# Fitting an antibody to the acidic and hydrophobic face of a DUF3846 protein

The site on this DUF3846 domain-containing protein from Bacillales posed a problem of mixed chemistry. Carboxylates lay beside aromatic rings and exposed backbone, so an antibody had to cover hydrophobic surface without leaving buried polar groups unpaired.

Target sequence: MNVYAINFNTKTFKIEADVHEIEYNNLDEQYEKLVELLNAEGLDVIDYNDDIAILVDDRGFEKKNNPVFEVKTEDNISCQLAGKLLFVRNIYNEESTDFGSITPQDVFHLKNNLLIALTGVLENTL

Starting antibody Fv: VH: QVQLVQSGAEVKKPGSSVKVSCKASGGTFSSLTISWVRQAPGQGLEWMGRIIPLVGSANYAQKFQGRVTITADESTSTAYMELSSLRSEDTAVYYCASAGYDEGTSRNILDIWGQGTMVTVSS VL: DIQMTQSPSSLSASVGDRVTITCRASQGIYNRLAWYQQKPGKAPKLLIYDASTLQTGVPSRFSGSGSGTDFTFTISSLQPEDIATYYCQQYLSAIQTFGGGTKVEIK

In silico complex, binder last:
């Protein structure tokens, strides 16, 4: 599946975006690949809109050198998220919703419409 | 070792607001995520929202969006839940809850619970 | 919000019986599911997290299984002190959800 990722580059001081491809054989492996891509042990999910979800480290505010982003959803809800952000598509099936590939159209939409700002970088150490 | 102690019971009239406090002790407040869960008499648990006190970021269940405000005061190690435009169906016990300090577990699990605060809405 | 459908809403069983409770999520939640026990007049108590991991101090007669959308909670041999209401909770989403609860009674 394709995943759109946003992070902060400390060398250029810029918000950077990439598309990553991950491969998996089942949903347990999908989870492992997603948390690995986040450099995390678990993840939180926040919907950007009905079709696009944002994945983030569920302990990101505890980690030194994580960027803190303020993100506004399409419903105009502001939230602060710590760490790398992953964007994936919500795939609606008859029985359930699952995560699937972000599309080129989704990436274009996000590049033109996503309201995001860096609000800081965490210095907190455990 | 974290303990959560809530404010006392309240009786409110319809249309008013209530603000329940949750004081944390025995740990570092900024490292907690504080969640609010209510339970109407004879009913199930209802998740209302959470806050990350370090940055004051909160998330709310859709049902409560626009009526609930969750805040935190790091200087007093206290989280607050304010519910506005109260109705009789808001009569419930309101709990605050948090995860323990175990590494590798989600901060969203609810291991530590406050004692609950009864809020009664009646005319 | 992710919906959690818990069944049954209540059950009666004898001491020593195997009790099974199920939860189904409206979205794949991987293993991001917890089970809670609540006795009358008390705050809930965490029993199981990550679908199958027992919390410290929880008796081994309690177990959980499942991943994705379908989850099962089992009491292998029901004891009198297990009279309670049991809840599942998903925590994949920042906006969390409880199941409707299952009241367990002794015949």
């Amino acid at each position: 599946m394709n995943v759109y990722a946003i992070n902060f580059n400390t060398k250029t001081f810029k918000i950077e975006a990439d598309v990553h491809e991950i491969e998996y054989n089942n949903l347990d492996e999908q989870y492992e690949k997603l948390v690995e891509l986040l450099n995390a042990e678990g993840l939180d999910v926040i919907d950007y809109n009905d079709d696009i979800a944002i994945l983030v480290d569920d302990r990101g505010f505890e980690k030194k050198n994580n960027p803190v982003f303020e993100v506004k959803t399409e419903d105009n809800i502001s939230c602060q998220l710590a760490g790398k952000l992953l964007f994936v598509r919500n795939i609606y099936n008859e029985e359930s919703t699952d995560f699937g590939s972000i599309t080129p159209q989704d990436v274009f939409h996000l590049k033109n419409n996503l309201l995001i700002a860096l609000t800081g970088v965490l210095e907190n150490t455990l | 070792q974290v303990q959560l102690v809530q404010s006392g019971a309240e009786v409110k009239k319809p249309g008013s607001s209530v603000k329940v406090s949750c004081k944390a002790s025995g740990g570092t407040f900024s490292s907690l995520t504080i969640s609010w869960v209510r339970q109407a008499p004879g009913q199930g648990l209802e998740w209302m929202g959470r806050i990350i006190p370090l940055v004051g970021s909160a998330n709310y269940a859709q049902k409560f969006q626009g009526r609930v405000t969750i805040t935190a005061d790091e200087s007093t190690s206290t989280a607050y839940m304010e519910l506005s435009s109260l109705r009789s169906e808001d009569t419930a016990v309101y709990y605050c809850a948090s995860a323990g300090y175990d590494e590798g577990t989600s901060r969203n699990i609810l291991d530590i619970w406050g004692q609950g605060t009864m809020v009664t809405v009646s005319s | 919000d992710i919906q959690m459908t818990q069944s049954p809403s209540s059950l009666s069983a004898s001491v020593g019986d195997r009790v099974t409770i199920t939860c189904r999520a409206s979205q794949g939640i991987y293993n991001r599911l917890a089970w809670y026990q609540q006795k009358p007049g008390k705050a809930p108590k965490l029993l199981i997290y990550d679908a199958s991991t027992l919390q410290t101090g929880v008796p081994s007669r309690f177990s959980g299984s499942g991943s994705g959308t379908d989850f099962t909670f089992t009491i292998s041999s029901l004891q009198p002190e297990d009279i309670a209401t049991y809840y599942c909770q998903q925590y994949l989403s920042a906006i969390q959800t409880f199941g409707g609860g299952t009241k367990v009674e002794i015949k």

Antibody residues carry HC or LC for heavy or light chain, numbered sequentially along each, and unprefixed residues belong to the target. Every structure, and every gain, loss or neutral effect, was computed rather than measured. Each trial was compared with the parent sequence, the best design up to that point.

## The rim near Asp58 and Asp28

Trial 1 put tyrosine in place of HC Thr33 and lysine in place of HC Gly104, and ranked better. Neither original residue had a steady target contact. The tyrosine reached far enough to hydrogen-bond with the Asp58 backbone, while the lysine only grazed Arg59. HC Val55 and HC Ser57 also gained contacts with Gln80. The mutations could not be credited separately, and both were carried forward.

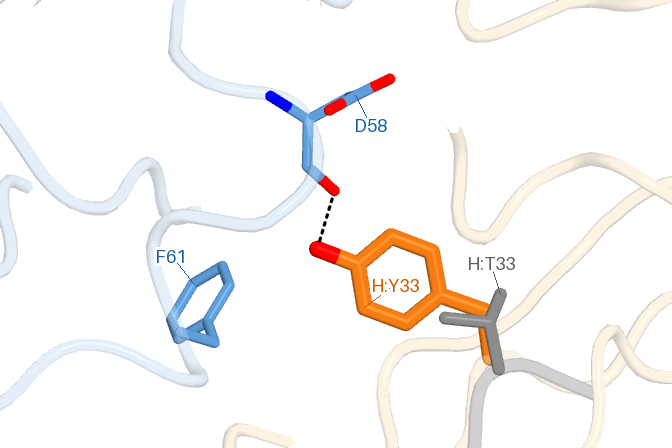
Tyrosine in place of HC Thr33 near Asp58 and Phe61, with the old side chain gray, the new one orange and target residues blue. The close-ups each come from a single predicted structure, whose polar contacts are dashed; the text follows the consensus of the predictions, so the two can differ.

In trial 2, lysine in place of LC Asn31 was predicted to be beneficial, and it was kept. The asparagine had no consistent partner, and the lysine merely brushed Asp28, although neighbouring LC Arg32 gained a hydrogen bond to the Leu43 backbone. Extra positive charge beside an acidic patch may have helped.

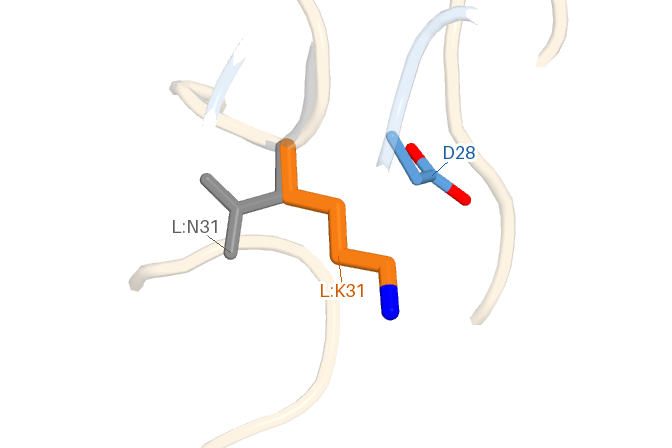
Lysine in place of LC Asn31, with Asp28.

## The strand at Asp44 and Val45

Valine in place of LC Ser93 ranked worse in trial 3. Serine had lightly touched Asp44 and Val45, whereas valine rested against Val45. A branched, nonpolar group may have been awkward beside the carboxylate and between LC Leu92 and LC Ala94, whose backbones paired with Val45.

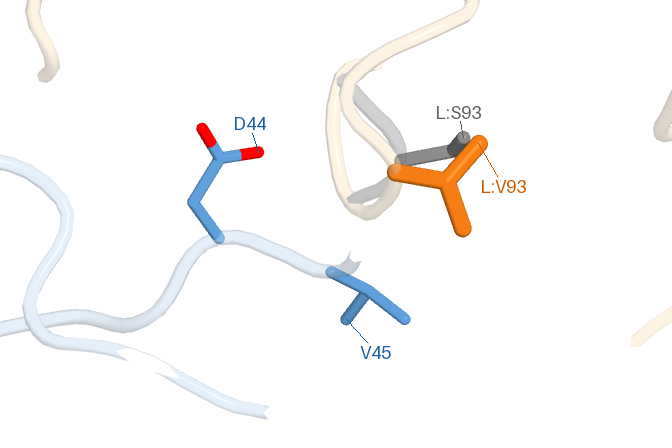
Valine in place of LC Ser93, with Asp44 and Val45.

Trial 4, serine in place of HC Arg50, was expected to reduce affinity sharply. Arginine had formed a salt bridge with Asp44, which the short, neutral serine could not replace. The antibody shifted, and HC Leu54 lost Phe61 while HC Val55 lost Gln80. The salt bridge therefore seemed to position the adjoining loop.

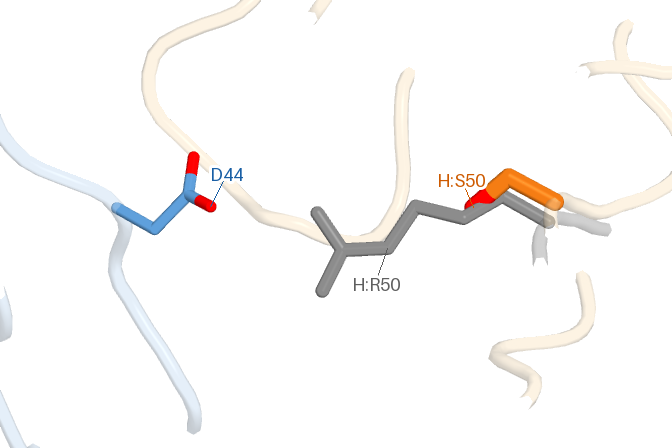
Serine in place of HC Arg50, with Asp44.

## The aromatic patches at Tyr31 and Phe61

Trial 5 combined arginine in place of HC Tyr33, tyrosine in place of HC Lys104 and glutamine in place of LC Arg32, and ranked far worse. In the parent sequence, LC Arg32 lay against Tyr31, hydrogen-bonded to it and to the Leu43 backbone, and formed a salt bridge with Asp58. The variant docked differently, with HC Arg33 bonded to the Leu118 backbone, HC Tyr104 against Lys14 and LC Gln32 against Phe13. Removing partners of Asp58 from both chains may have undermined the original arrangement.

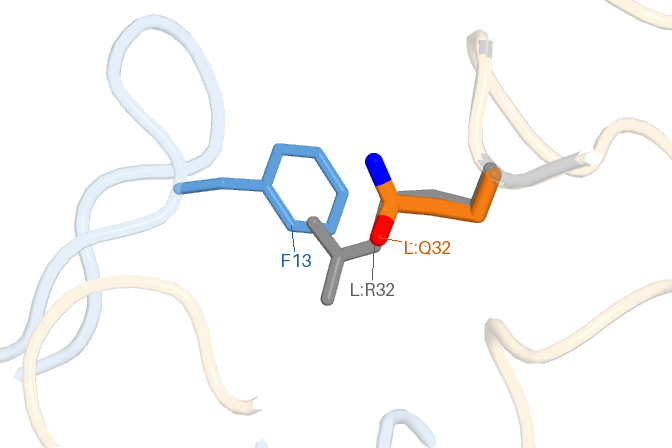
Glutamine in place of LC Arg32, with Phe13 and the parent antibody overlaid on the variant's pose.

Tryptophan in place of HC Ile52, leucine in place of HC Val55 and histidine in place of HC Thr105 were together predicted to be strongly deleterious in trial 6. Tryptophan and leucine still met Phe61, and leucine reached Val68, but HC Leu54 lost its hold on Phe61. Backbone hydrogen bonds from HC positions 102 and 105 to Arg59 also disappeared, suggesting that the added bulk displaced existing contacts.

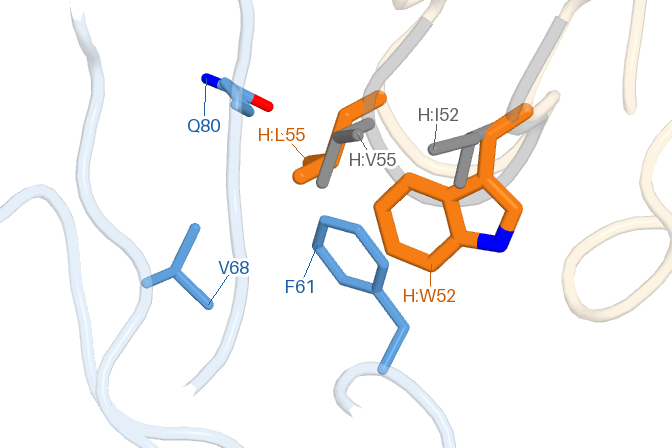
Leucine in place of HC Val55 and tryptophan in place of HC Ile52, with Phe61, Val68 and Gln80.

With leucine in place of LC Tyr30, trial 7 ranked far worse. Tyrosine had nestled among Leu27, Tyr31 and Phe99 while hydrogen-bonding to Gln30. The variant could not be placed reliably on the target. Leucine offered neither ring nor hydroxyl, so hydrophobicity alone was apparently insufficient.

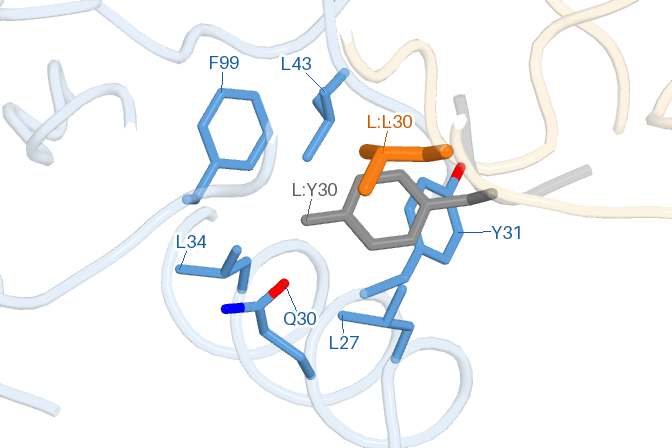
Leucine in place of LC Tyr30, with Leu27, Gln30, Tyr31 and Phe99.

Trial 8 introduced arginine in place of HC Val55, with a large expected loss of affinity. Arginine retained valine's contacts with Phe61 and Gln80, reached Leu81 and formed a salt bridge with Asp44. However, HC Ile52 came off Phe61, HC Ser57 lost its bond to the Gln80 backbone, and HC Arg107 no longer lay against Glu62. Reaching an already paired carboxylate probably did not repay that disturbance.

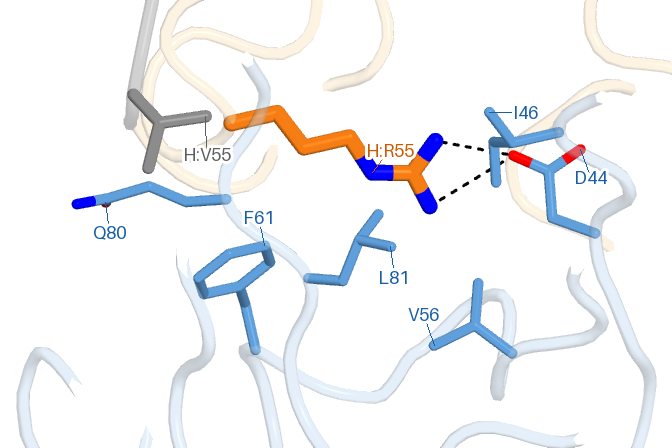
Arginine in place of HC Val55, with Asp44, Phe61, Gln80 and Leu81 and the parent antibody overlaid on the variant's pose.

Isoleucine in place of HC Val55 and threonine in place of HC Ser57 ranked worse in trial 9. Isoleucine still covered Phe61 and Gln80, but threonine only skimmed Cys79 and Gln80, and neither position kept its hydrogen bond to Gln80. Each mutation added just a methyl group, hinting that this loop had little spare room.

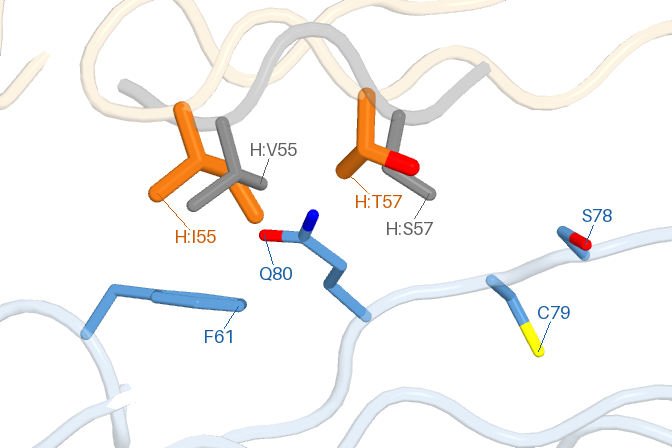
Isoleucine in place of HC Val55 and threonine in place of HC Ser57, with Phe61, Cys79 and Gln80.

Trial 10 brought threonine in place of HC Val55, serine in place of LC Arg32 and isoleucine in place of LC Leu92, and was predicted to be highly deleterious. No dependable binding geometry emerged. LC Leu92 had leaned on Val45 and Phe99, and serine was too short to reproduce the arginine's network. Either change, or a hydroxyl beside Phe61, could have contributed.

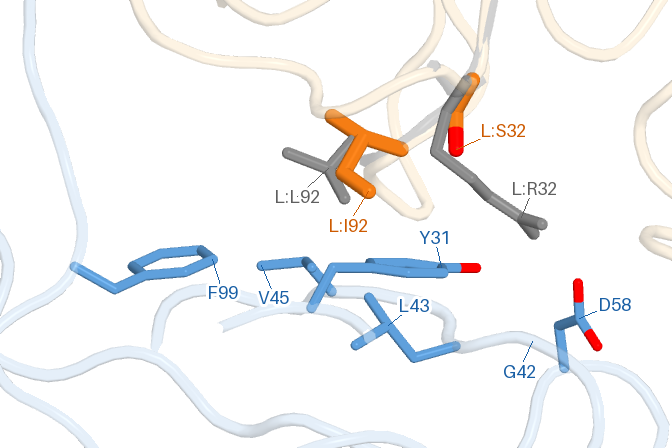
Isoleucine in place of LC Leu92 and serine in place of LC Arg32, overlaid on the parent's pose with Tyr31, Val45, Asp58 and Phe99.

In trial 11, leucine in place of LC Arg32 and lysine in place of LC Leu92 were expected to reduce affinity greatly. Again the antibody's placement was uncertain. Net charge was preserved, but Asp58 lost a cationic partner and a charge arrived where leucine had met Val45 and Phe99. The location of the charge seemed to matter.

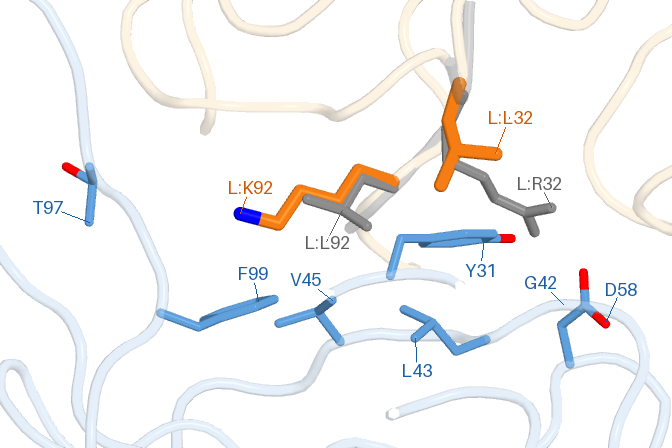
Lysine in place of LC Leu92 and leucine in place of LC Arg32, with Tyr31, Val45, Asp58 and Phe99.

## The third HC loop and its surroundings

Glycine in place of HC Glu103 was predicted to be neutral in trial 12 and was not adopted. This position bonded to Arg59 through its backbone, as glycine also did, which suggested that the side chain contributed little. The backbone bond from HC Asp102 to Arg59 was lost without evident cost.

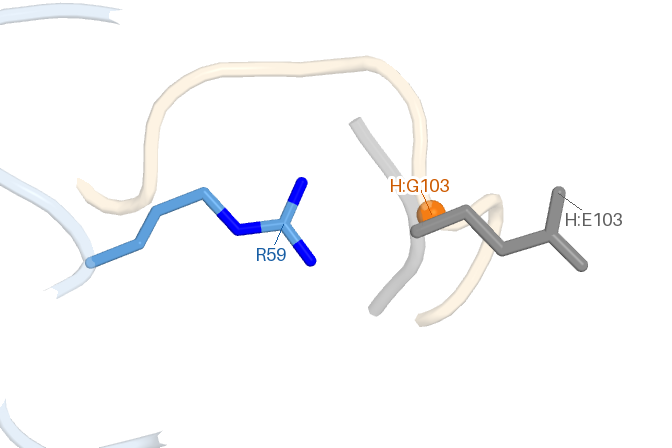
Glycine in place of HC Glu103, with Arg59.

Trial 13 put serine in place of HC Gly56, glutamate in place of HC Tyr101 and serine in place of HC Asp111, and ranked better. All three entered the parent sequence. None of these positions engaged the target steadily before or after, and HC Val55 lost its backbone bond to Gln80, so the contacts did not explain the gain.

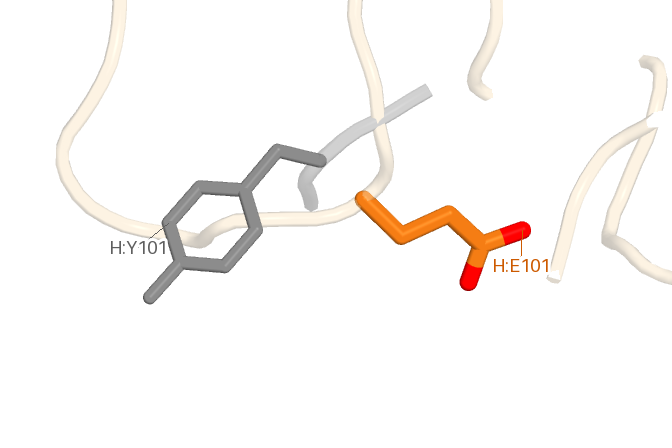
Glutamate in place of HC Tyr101, with no target residue near enough to draw.

Serine in place of HC Thr105, aspartate in place of HC Ser106 and leucine in place of HC Arg107 ranked far worse in trial 14. The original residues had bonded to Arg59, Asp58 and Glu62, respectively. The antibody adopted another pose, with this segment near Thr119 and Glu123. Plausibly, the new aspartate repelled Asp58 while leucine removed the salt bridge to Glu62.

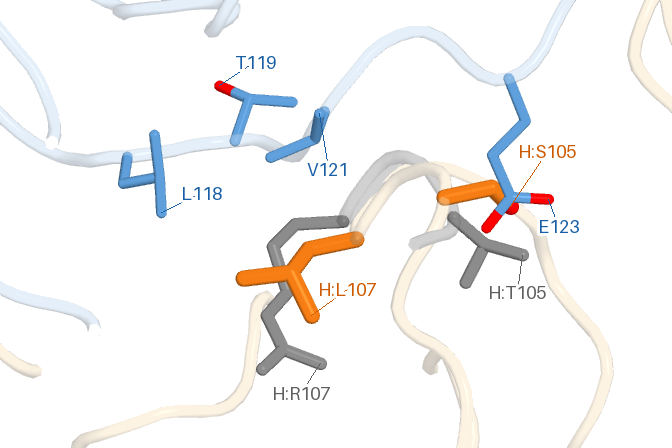
Leucine in place of HC Arg107 and serine in place of HC Thr105, with Thr119 and Glu123 and the parent antibody overlaid on the variant's pose.

## Asp44 and the flanking hydrophobic surfaces

Trial 15 combined glutamine in place of HC Arg50, histidine in place of HC Leu54 and glutamine in place of HC Asn108, and predicted affinity fell steeply. HC Gln108 kept the hydrogen bond to Asp44, and histidine stayed against Phe61 and bonded to its backbone. However, the Asp44 salt bridge vanished, along with contacts to Asp58 and Gln80. This echoed trial 4, making loss of the arginine a plausible contributor.

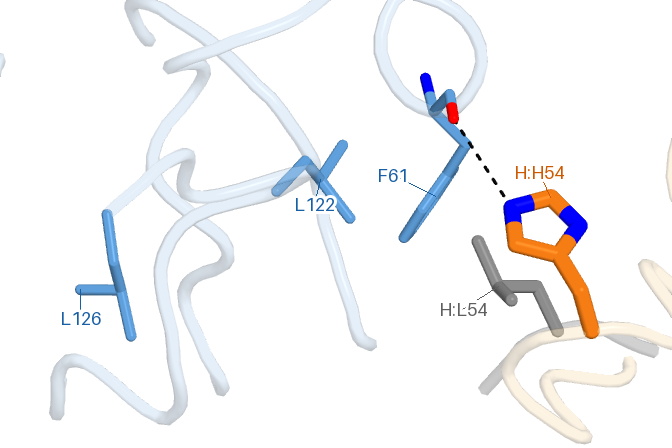
Histidine in place of HC Leu54, with Phe61, Leu122 and Leu126.

In trial 16, isoleucine in place of HC Asn59 and tryptophan in place of LC Tyr30 were predicted to be deleterious. Isoleucine settled against Ile46, which asparagine had scarcely reached. Tryptophan kept tyrosine's partners, added Leu34 and Leu43, and bonded to the Leu27 backbone. These richer contacts left the decline unexplained, and neither mutation was tested alone.

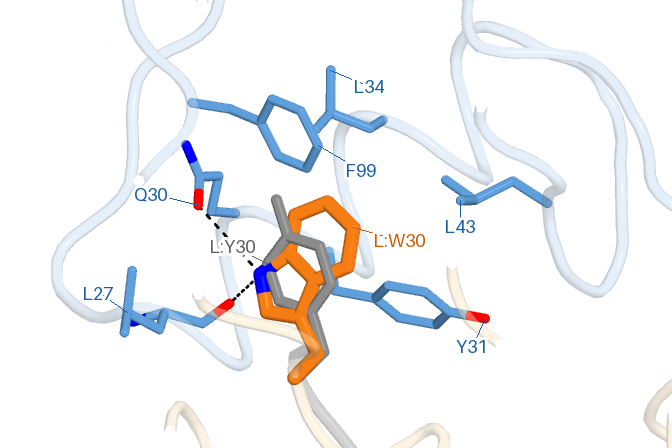
Tryptophan in place of LC Tyr30, with Leu27, Gln30, Tyr31, Leu34, Leu43 and Phe99.

## The whole interface

The best design came from trial 13 and ranked far better than the start, with a confidently predicted interface. It carried HC Tyr33, HC Ser56, HC Glu101, HC Lys104, HC Ser111 and LC Lys31.

Final sequence: VH: QVQLVQSGAEVKKPGSSVKVSCKASGGTFSSLYISWVRQAPGQGLEWMGRIIPLVSSANYAQKFQGRVTITADESTSTAYMELSSLRSEDTAVYYCASAGEDEKTSRNILSIWGQGTMVTVSS VL: DIQMTQSPSSLSASVGDRVTITCRASQGIYKRLAWYQQKPGKAPKLLIYDASTLQTGVPSRFSGSGSGTDFTFTISSLQPEDIATYYCQQYLSAIQTFGGGTKVEIK

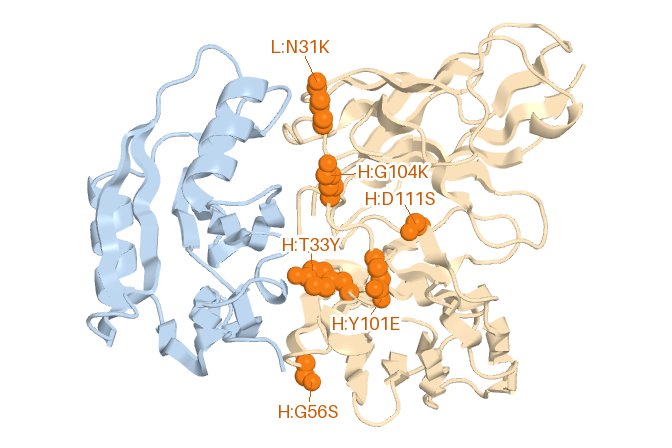
The final complex, with the target pale blue, the antibody pale orange and side chains that differ from the start as orange spheres.

The predictions favored well-placed positive charges: HC Arg50 at Asp44 and, on evidence from combined mutations only, LC Arg32 at Asp58 and HC Arg107 at Glu62. They preferred LC Tyr30 among Leu27, Tyr31 and Phe99, with LC Leu92 against Val45 and a small polar residue at LC position 93. Around Phe61 and Gln80 they favored the aliphatic HC Ile52, HC Leu54 and HC Val55, supported by HC Ser57. Gains came from positions with no steady contact beforehand. The changes to avoid, by these predictions, were removing the carboxylates' partners, trading the LC Tyr30 ring for an aliphatic group, and adding bulk around Phe61.